Student: The target is a ubiquitin-like protease family profile domain-containing protein from Acereae, possibly just one domain of it.

Its sequence is MIKKILFPANVNGNHWVAVEVDLNERVIKVYDSKPDAYNVDQILKWATCLRKMVSSLLVHVMLDTYTDPSSFTVERPKEGVPCQENQSDCGVFTLKFLEYLWARKEFDFD

The starting design, a 64-residue minibinder, is NRRADEIADILKRYLRAQLRAPLRNGIISEEQYRRLLRELRIIIEVEDDGKDETIEVTLSSPAQ

A model of the two together, with the target as the first chain:
Amino acid sequence: MIKKILFPANVNGNHWVAVEVDLNERVIKVYDSKPDAYNVDQILKWATCLRKMVSSLLVHVMLDTYTDPSSFTVERPKEGVPCQENQSDCGVFTLKFLEYLWARKEFDFD
Amino acid sequence: NRRADEIADILKRYLRAQLRAPLRNGIISEEQYRRLLRELRIIIEVEDDGKDETIEVTLSSPAQ
């Protein structure tokens, strides 16, 4: 049984984020190290495509569990999420987010 | 787990495709492209018969 899928995603071709799909809670979390690049409303609008991709992937792979793309909620966690201080670090923060989510640790880096 | 492997393959192809336009358009360099292929990870957490397992895939490997 697949519980979680974690992968990097690029917002509009110019901004990397870490994506965590929780199949049990049906939540897509977007971890963003530079939240002033796109505000939450812009992230959620982009995430419409993300939800469609996730739904199509699940339907294709699981066959018996097709769900409406809108059945997943999308969040951008802000609490406890490190923010980068410059433009060049978003790839590094994405890798760190994935490492910490994999280890199930709280984020403790700058 | 066959389904987790299939998800990883689909996401790998998707992410490699997402990197081609930035590379072609000069937004990322060839060196940055190769670094991203080595360093970005797809991680799938699976529970099978009460056991937690994890699949981790880079983008640098050819699709299986």
């Amino acid at each position: 049984m697949i519980k979680k899928i974690l992968f990097p995603a690029n917002v509009n071709g110019n901004h990397w984020v870490a994506v965590e799909v929780d199949l049990n809670e049906r939540v897509i979390k977007v971890y963003d190290s530079k939240p002033d690049a796109y505000n939450v409303d812009q992230i959620l609008k982009w995430a419409t495509c993300l939800r469609k991709m996730v739904s199509s992937l699940l339907v294709h792979v699981m066959l018996d569990t097709y769900t409406d793309p809108s059945s997943f909620t999308v969040e951008r966690p802000k609490e406890g999420v490190p923010c980068q201080e410059n433009q060049s670090d978003c790839g590094v923060f994405t890798l760190k987010f994935l490492e910490y989510l994999w280890a199930r640790k709280e984020f403790d880096f700058d | 787990n066959r389904r987790a492997d299939e998800i990883a393959d689909i996401l790998k192809r998707y992410l490699r495709a997402q990197l081609r336009a930035p590379l072609r358009n000069g937004i990322i360099s060839e060196e940055q492209y190769r670094r991203l292929l080595r360093e970005l990870r797809i991680i799938i957490e699976v529970e099978d018969d009460g056991k937690d397992e994890t699949i981790e895939v880079t983008l640098s490997s050819p699709a299986q």

How does it sit?

Tutor: All structures and binding effects here come from computation, not experiment. The binder's first helix lays I7, I10, L11 and Y14 against a hydrophobic patch including target F7, M53, L57 and V61. Its first strand pairs with the target's through backbone hydrogen bonds from binder I43, E45 and E47. Between these elements, binder L40 sits in a loop against target P8, W16 and L95.

Student: Take L to V at position 15, L to F at 40 and I to V at 42. Besides that loop contact, L15 touches target P8, and I42 grazes target L6 and F7. Would these mutations help or hurt?

Tutor: They are predicted to help, and this design becomes the current lead. F40 keeps the leucine's partners and adds target T94, while V15 adds target F7. The aromatic ring may fill its hydrophobic site better, though the mutations share the credit.

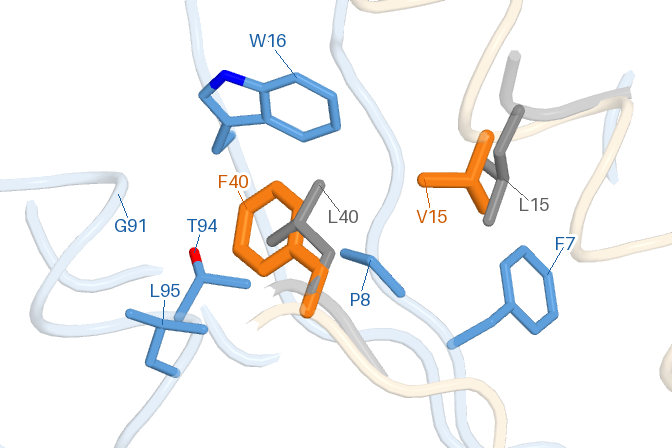
L to F at 40 and L to V at 15 near target P8, W16 and L95, with old side chains gray, new ones orange and target residues blue. Each close-up shows one of several predicted models, with close polar atoms joined by dashes; some don't hold up in repeat predictions, and the text doesn't count them.

Student: How does L to F at position 36, I to L at 43, E to F at 47 and T to I at 54 compare with the current lead? L36 skims target W16 and L95, I43 touches target L6 and W102, E47 target K3, and T54 target W102.

Tutor: It falls far short in predicted affinity. F36 settles against target W16 and G91, and the others keep their partners, so the contacts don't explain the drop.

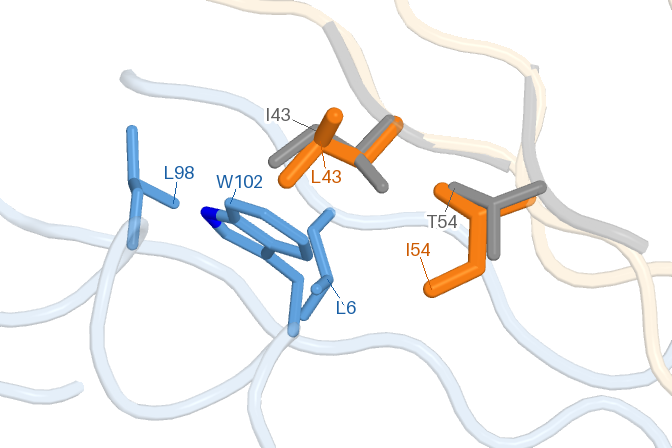
I to L at 43 and T to I at 54 beside target L6, L98 and W102.

Student: Is L to A at position 19, P to Q at 22, E to V at 47 and T to S at 54 worth it? L19 meets target W16, P22 brushes target N10 and G13, and the others still touch target K3 and W102.

Tutor: Probably, yes. A gain in binding is predicted, and the current lead now takes all four. Q22 hydrogen-bonds to target W16, and S54 to target W102. Tryptophan offers a ring NH as well as a greasy face, which may reward these polar neighbors.

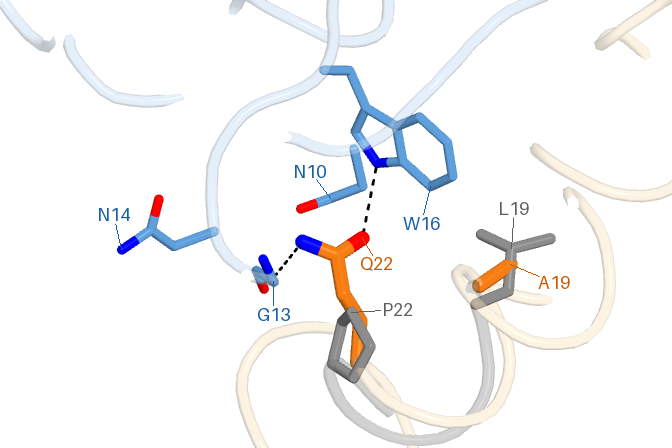
P to Q at 22 and L to A at 19 near target N10, G13 and W16.

Student: Are R to E at position 34, L to K at 36 and E to P at 56 affinity-enhancing or reducing? R34 has no lasting target contact, L36 touches target W16, and E56 target W102.

Tutor: Expected to be reducing. Both contacts survive, but proline may distort the binder's second strand, and lysine brings charge to a hydrophobic spot.

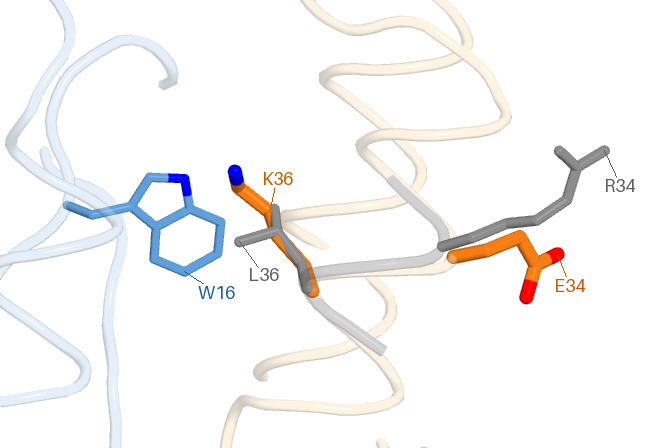
L to K at 36 and R to E at 34, with target W16.

Student: If we make I to M at position 10, E to M at 39 and E to Q at 45, do we lose affinity? I10 touches target L57, E39 target L95, and E45 forms a salt bridge with target R104.

Tutor: Yes, predicted affinity falls. M10 adds target H60 and Q45 keeps its backbone pairing, but the salt bridge goes, and binder F40 loses target L95. A neutral amide probably suits this positively charged patch less well.

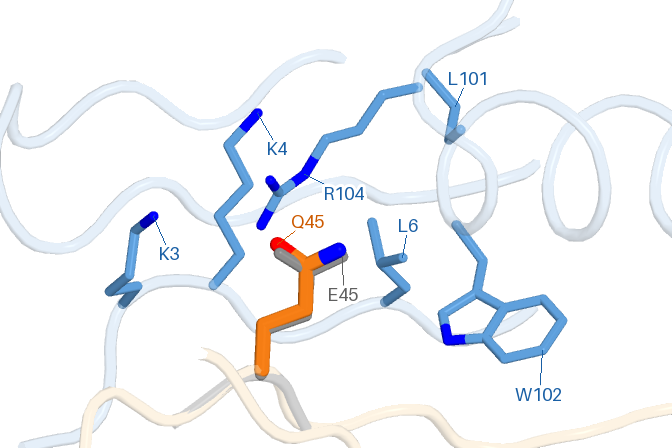
E to Q at 45 near target K3, K4 and R104.

Student: Does L to I at position 11, Y to H at 14 and E to F at 45 weaken binding? L11 touches target F7, Y14 target M53, and E45 target K3, K4 and R104.

Tutor: Yes, sharply, in the prediction. F45 reaches further, onto target L6 and W102, I11 adds target L57, and H14 stays on M53. The extra packing may not repay the lost charge pairing.

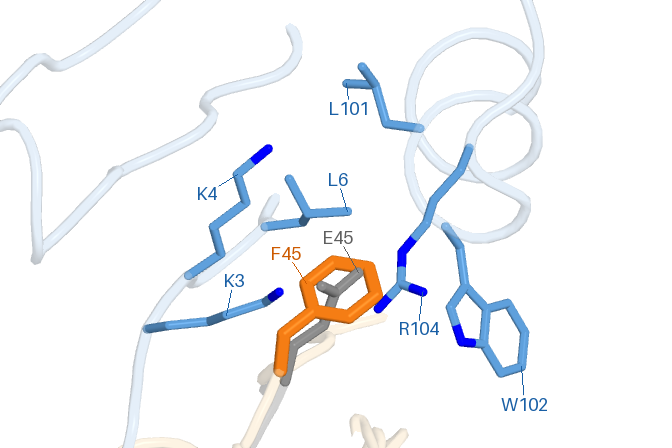
E to F at 45 among target K4, L6, W102 and R104.

Student: Would L to M at position 11, L to W at 36 and S to W at 54 help or hurt? L11 and L36 rest on target F7 and W16, and S54 hydrogen-bonds to target W102.

Tutor: They are predicted to hurt badly. All three touch more of the target, but the hydrogen bond disappears and binder F40 loses target W16. The tryptophans may crowd out existing interactions.

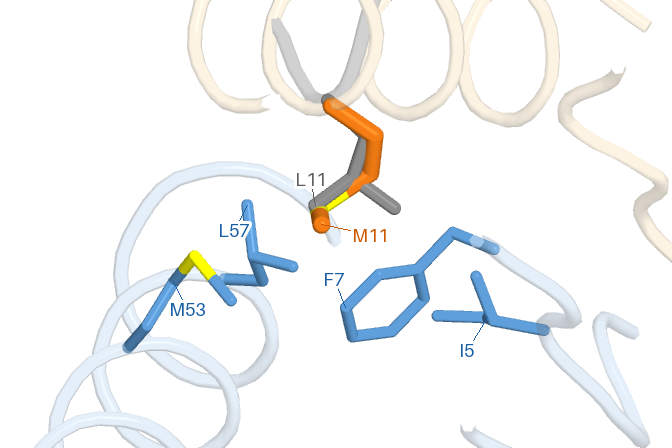
L to M at 11 near target F7, M53 and L57.

Student: How does A to I at position 19, F to M at 40 and E to L at 45 compare? A19 touches target W16, F40 spans target P8, W16, G91, T94 and L95, and E45 pairs with target R104.

Tutor: Its modelled affinity is far below the current lead's. M40 misses G91 and T94, and L45 cannot form a salt bridge, although binder D52 picks up R104. Losing either the ring or the acid could be responsible.

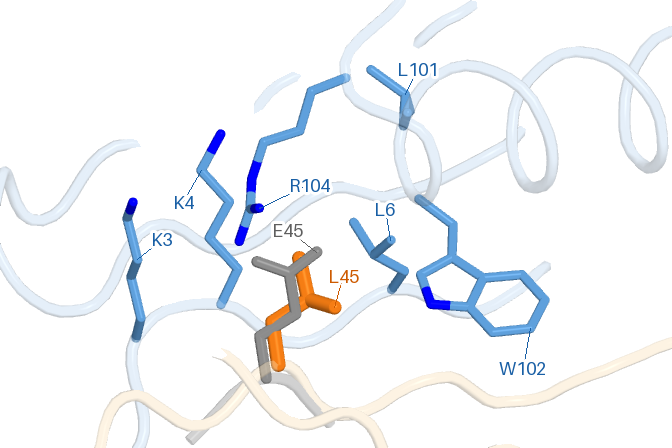
E to L at 45 near target K3, K4 and R104.

Student: Is R to K at position 3, V to T at 15, Q to E at 22 and E to D at 39 worthwhile? R3 touches target V61 and M62, V15 target P8 and W16, Q22 target W16, and E39 target L95.

Tutor: Not for binding; little change is expected, so the current lead stays. T15 gains a hydrogen bond to the backbone of target P8, and E22 one to target N10, while K3 lacks the arginine's bond to the backbone of target M62. These similar-sized replacements may roughly balance.

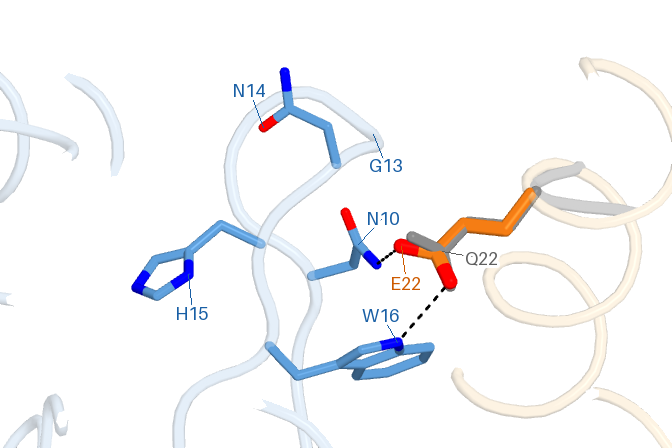
Q to E at 22 near target N10 and W16.

Student: Are E to K at position 39, I to P at 43 and V to A at 47 enhancing or reducing? E39 touches target L95, while I43 and V47 pair with the backbone of target L6 and M1.

Tutor: Expected to be strongly reducing, with no reliable binding pose. Proline lacks the backbone NH used in strand pairing, making it the likeliest cause.

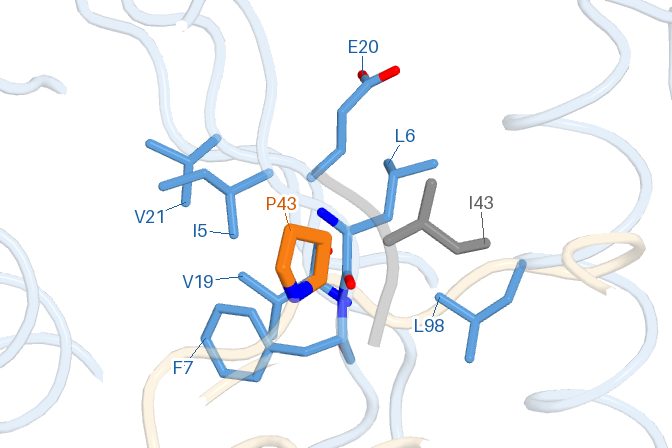
I to P at 43, overlaid on the current lead's pose, near target I5, L6 and F7.

Student: With L to V at position 11, F to D at 40, I to L at 43 and V to S at 47, do we lose affinity? The old residues' partners include target F7, W16, L6 and K3, respectively.

Tutor: Yes, predicted affinity falls steeply, and the placement becomes uncertain. Burying aspartate in the phenylalanine's hydrophobic site would plausibly be costly.

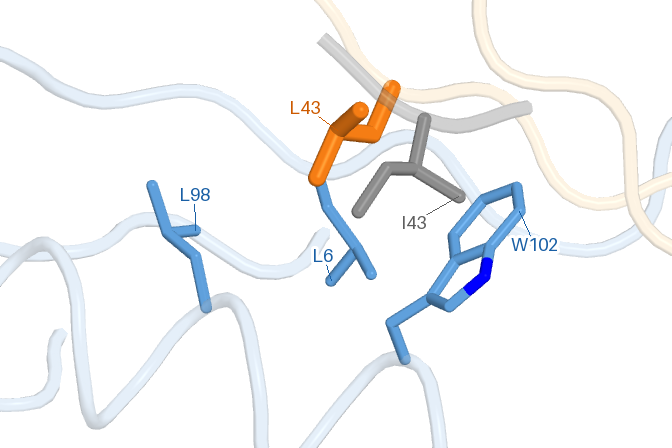
I to L at 43 beside target L6, L98 and W102.

Student: Does R to L at position 3, Q to A at 18 and E to K at 39 weaken binding? R3 and Q18 hydrogen-bond to the backbone of target M62 and N10, and E39 touches target L95.

Tutor: Yes, it is predicted to. K39 still meets L95, but both hydrogen bonds vanish, since leucine and alanine side chains cannot make them. That may account for the loss.

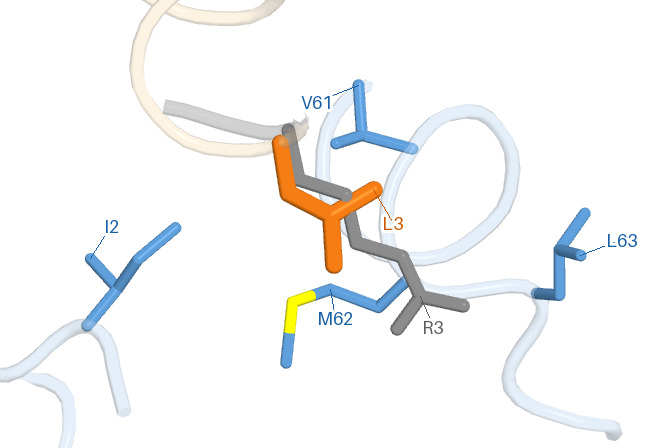
R to L at 3 near target V61 and M62.

Student: Would E to D at position 39, I to T at 43 and I to T at 44 help or hurt? E39 touches target L95, I43 target L6 and W102, and I44 target I2 and I5.

Tutor: They are predicted to hurt greatly, leaving no trustworthy pose. D39 appeared earlier without overall harm, which points toward the threonines. They suit a strand but offer less hydrophobic surface.

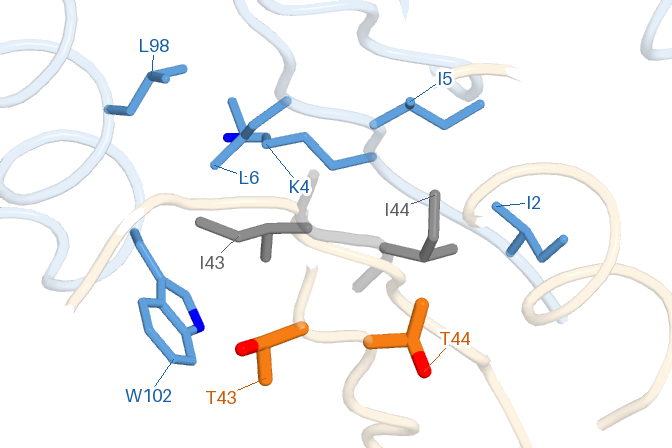
I to T at 43 and 44, overlaid on the current lead's pose, near target I2, I5, L6 and W102.

Student: How does L to D at position 11, I to G at 43 and I to N at 44 compare? L11 rests on target F7, and the isoleucines on target L6 and W102, and I2 and I5.

Tutor: It falls far short in computed affinity, and its position is unresolved. Each mutation removes a hydrophobic anchor, and glycine probably loosens the strand too.

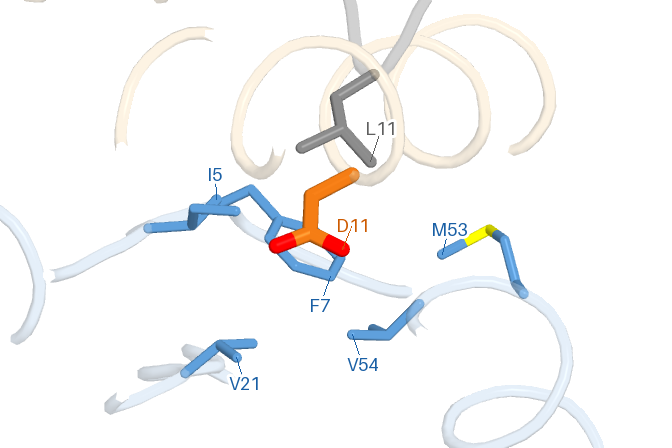
L to D at 11, overlaid on the current lead's pose, near target I5, F7 and M53.

Student: Is I to Y at position 7, L to A at 11 and E to R at 56 worth it? I7 touches target L57 and V61, L11 target F7, and E56 target W102.

Tutor: Probably not; binding is predicted to fall a long way, with no dependable pose. Tyrosine may overfill one part of the helix interface while alanine leaves a gap in another.

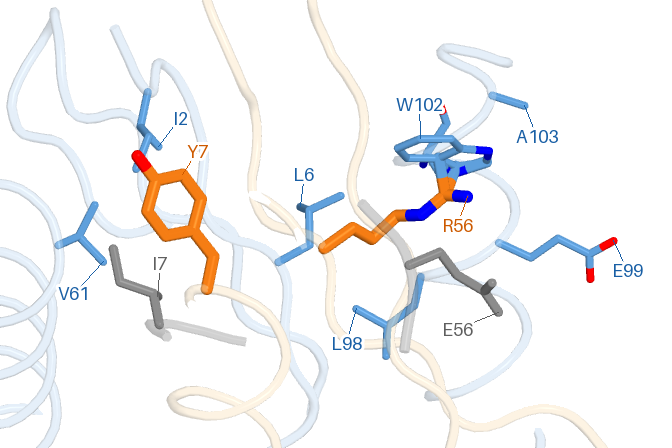
I to Y at 7 and E to R at 56, with target I2, V61 and W102.

Student: Are I to Y at position 7, V to W at 15, Q to H at 18 and I to K at 44 enhancing or reducing? I7 touches target L57 and V61, V15 target P8 and W16, Q18 target N10 and W16, and I44 target I2 and I5.

Tutor: Expected to be heavily reducing, and no clear arrangement emerges. Large rings may clash, and lysine puts charge against hydrophobic residues.

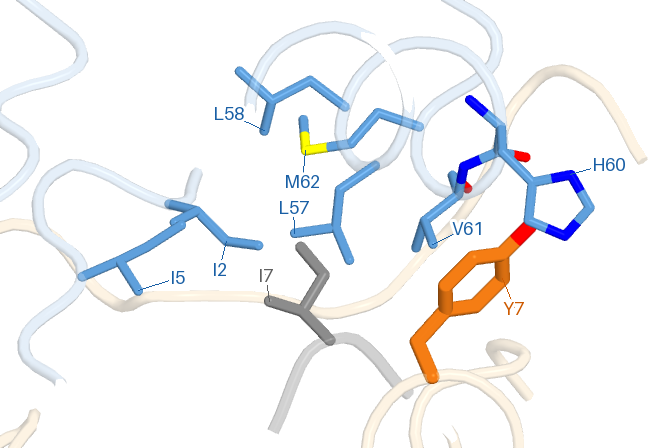
I to Y at 7, overlaid on the current lead's pose, near target L57, V61 and M62.

Student: If we make I to F at position 10, Y to E at 14 and A to F at 19, do we lose affinity? They currently touch target L57, M53 and W16, respectively.

Tutor: Yes, a large loss is predicted, without a credible pose. Glutamate is a poor partner for methionine, and the phenylalanines may not fit.

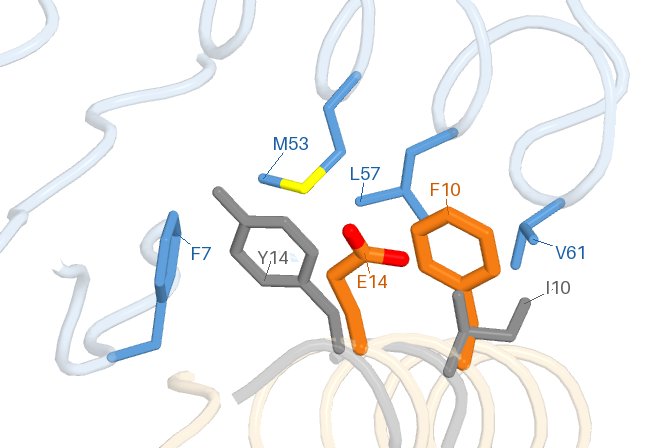
I to F at 10 and Y to E at 14 near target M53, L57 and V61.

Student: Which design comes out best?

Tutor: The current lead, with V15, A19, Q22, F40, V42, V47 and S54. Its predicted binding is far better than the starting design's, and its interface is modelled with confidence.

Its sequence is NRRADEIADILKRYVRAQARAQLRNGIISEEQYRRLLREFRVIIEVVDDGKDESIEVTLSSPAQ

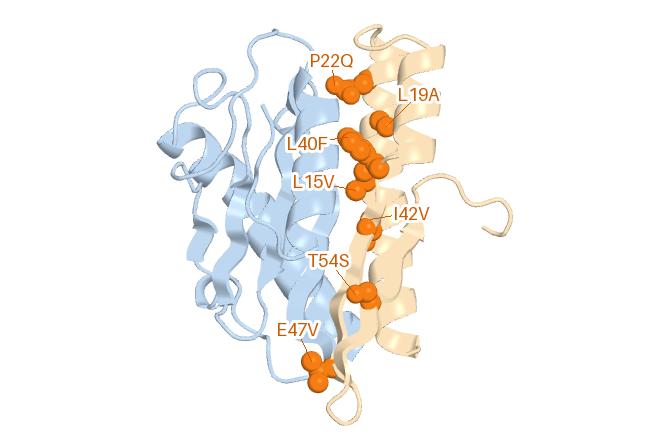
The final complex, with the target pale blue, the binder pale orange and side chains that differ from the start as orange spheres.

Student: So what does this target want?

Tutor: Mutations came in groups, so individual preferences are inferences. The predictions favor an intact binder strand, with isoleucines at 43 and 44 against target L6, W102, I2 and I5, and glutamate at 45 for target R104. On the first helix they favor medium aliphatic residues at 7, 10 and 11, tyrosine at 14 and compact side chains at 15 and 19. Phenylalanine at 40 suits the site around target P8, W16 and L95, with leucine nearby at 36. Hydrogen-bonding side chains fit at binder positions 3, 18, 22 and 54.

They disfavor proline or glycine in the pairing strand, charge at the hydrophobic anchors, and bulk added just to touch more of the target.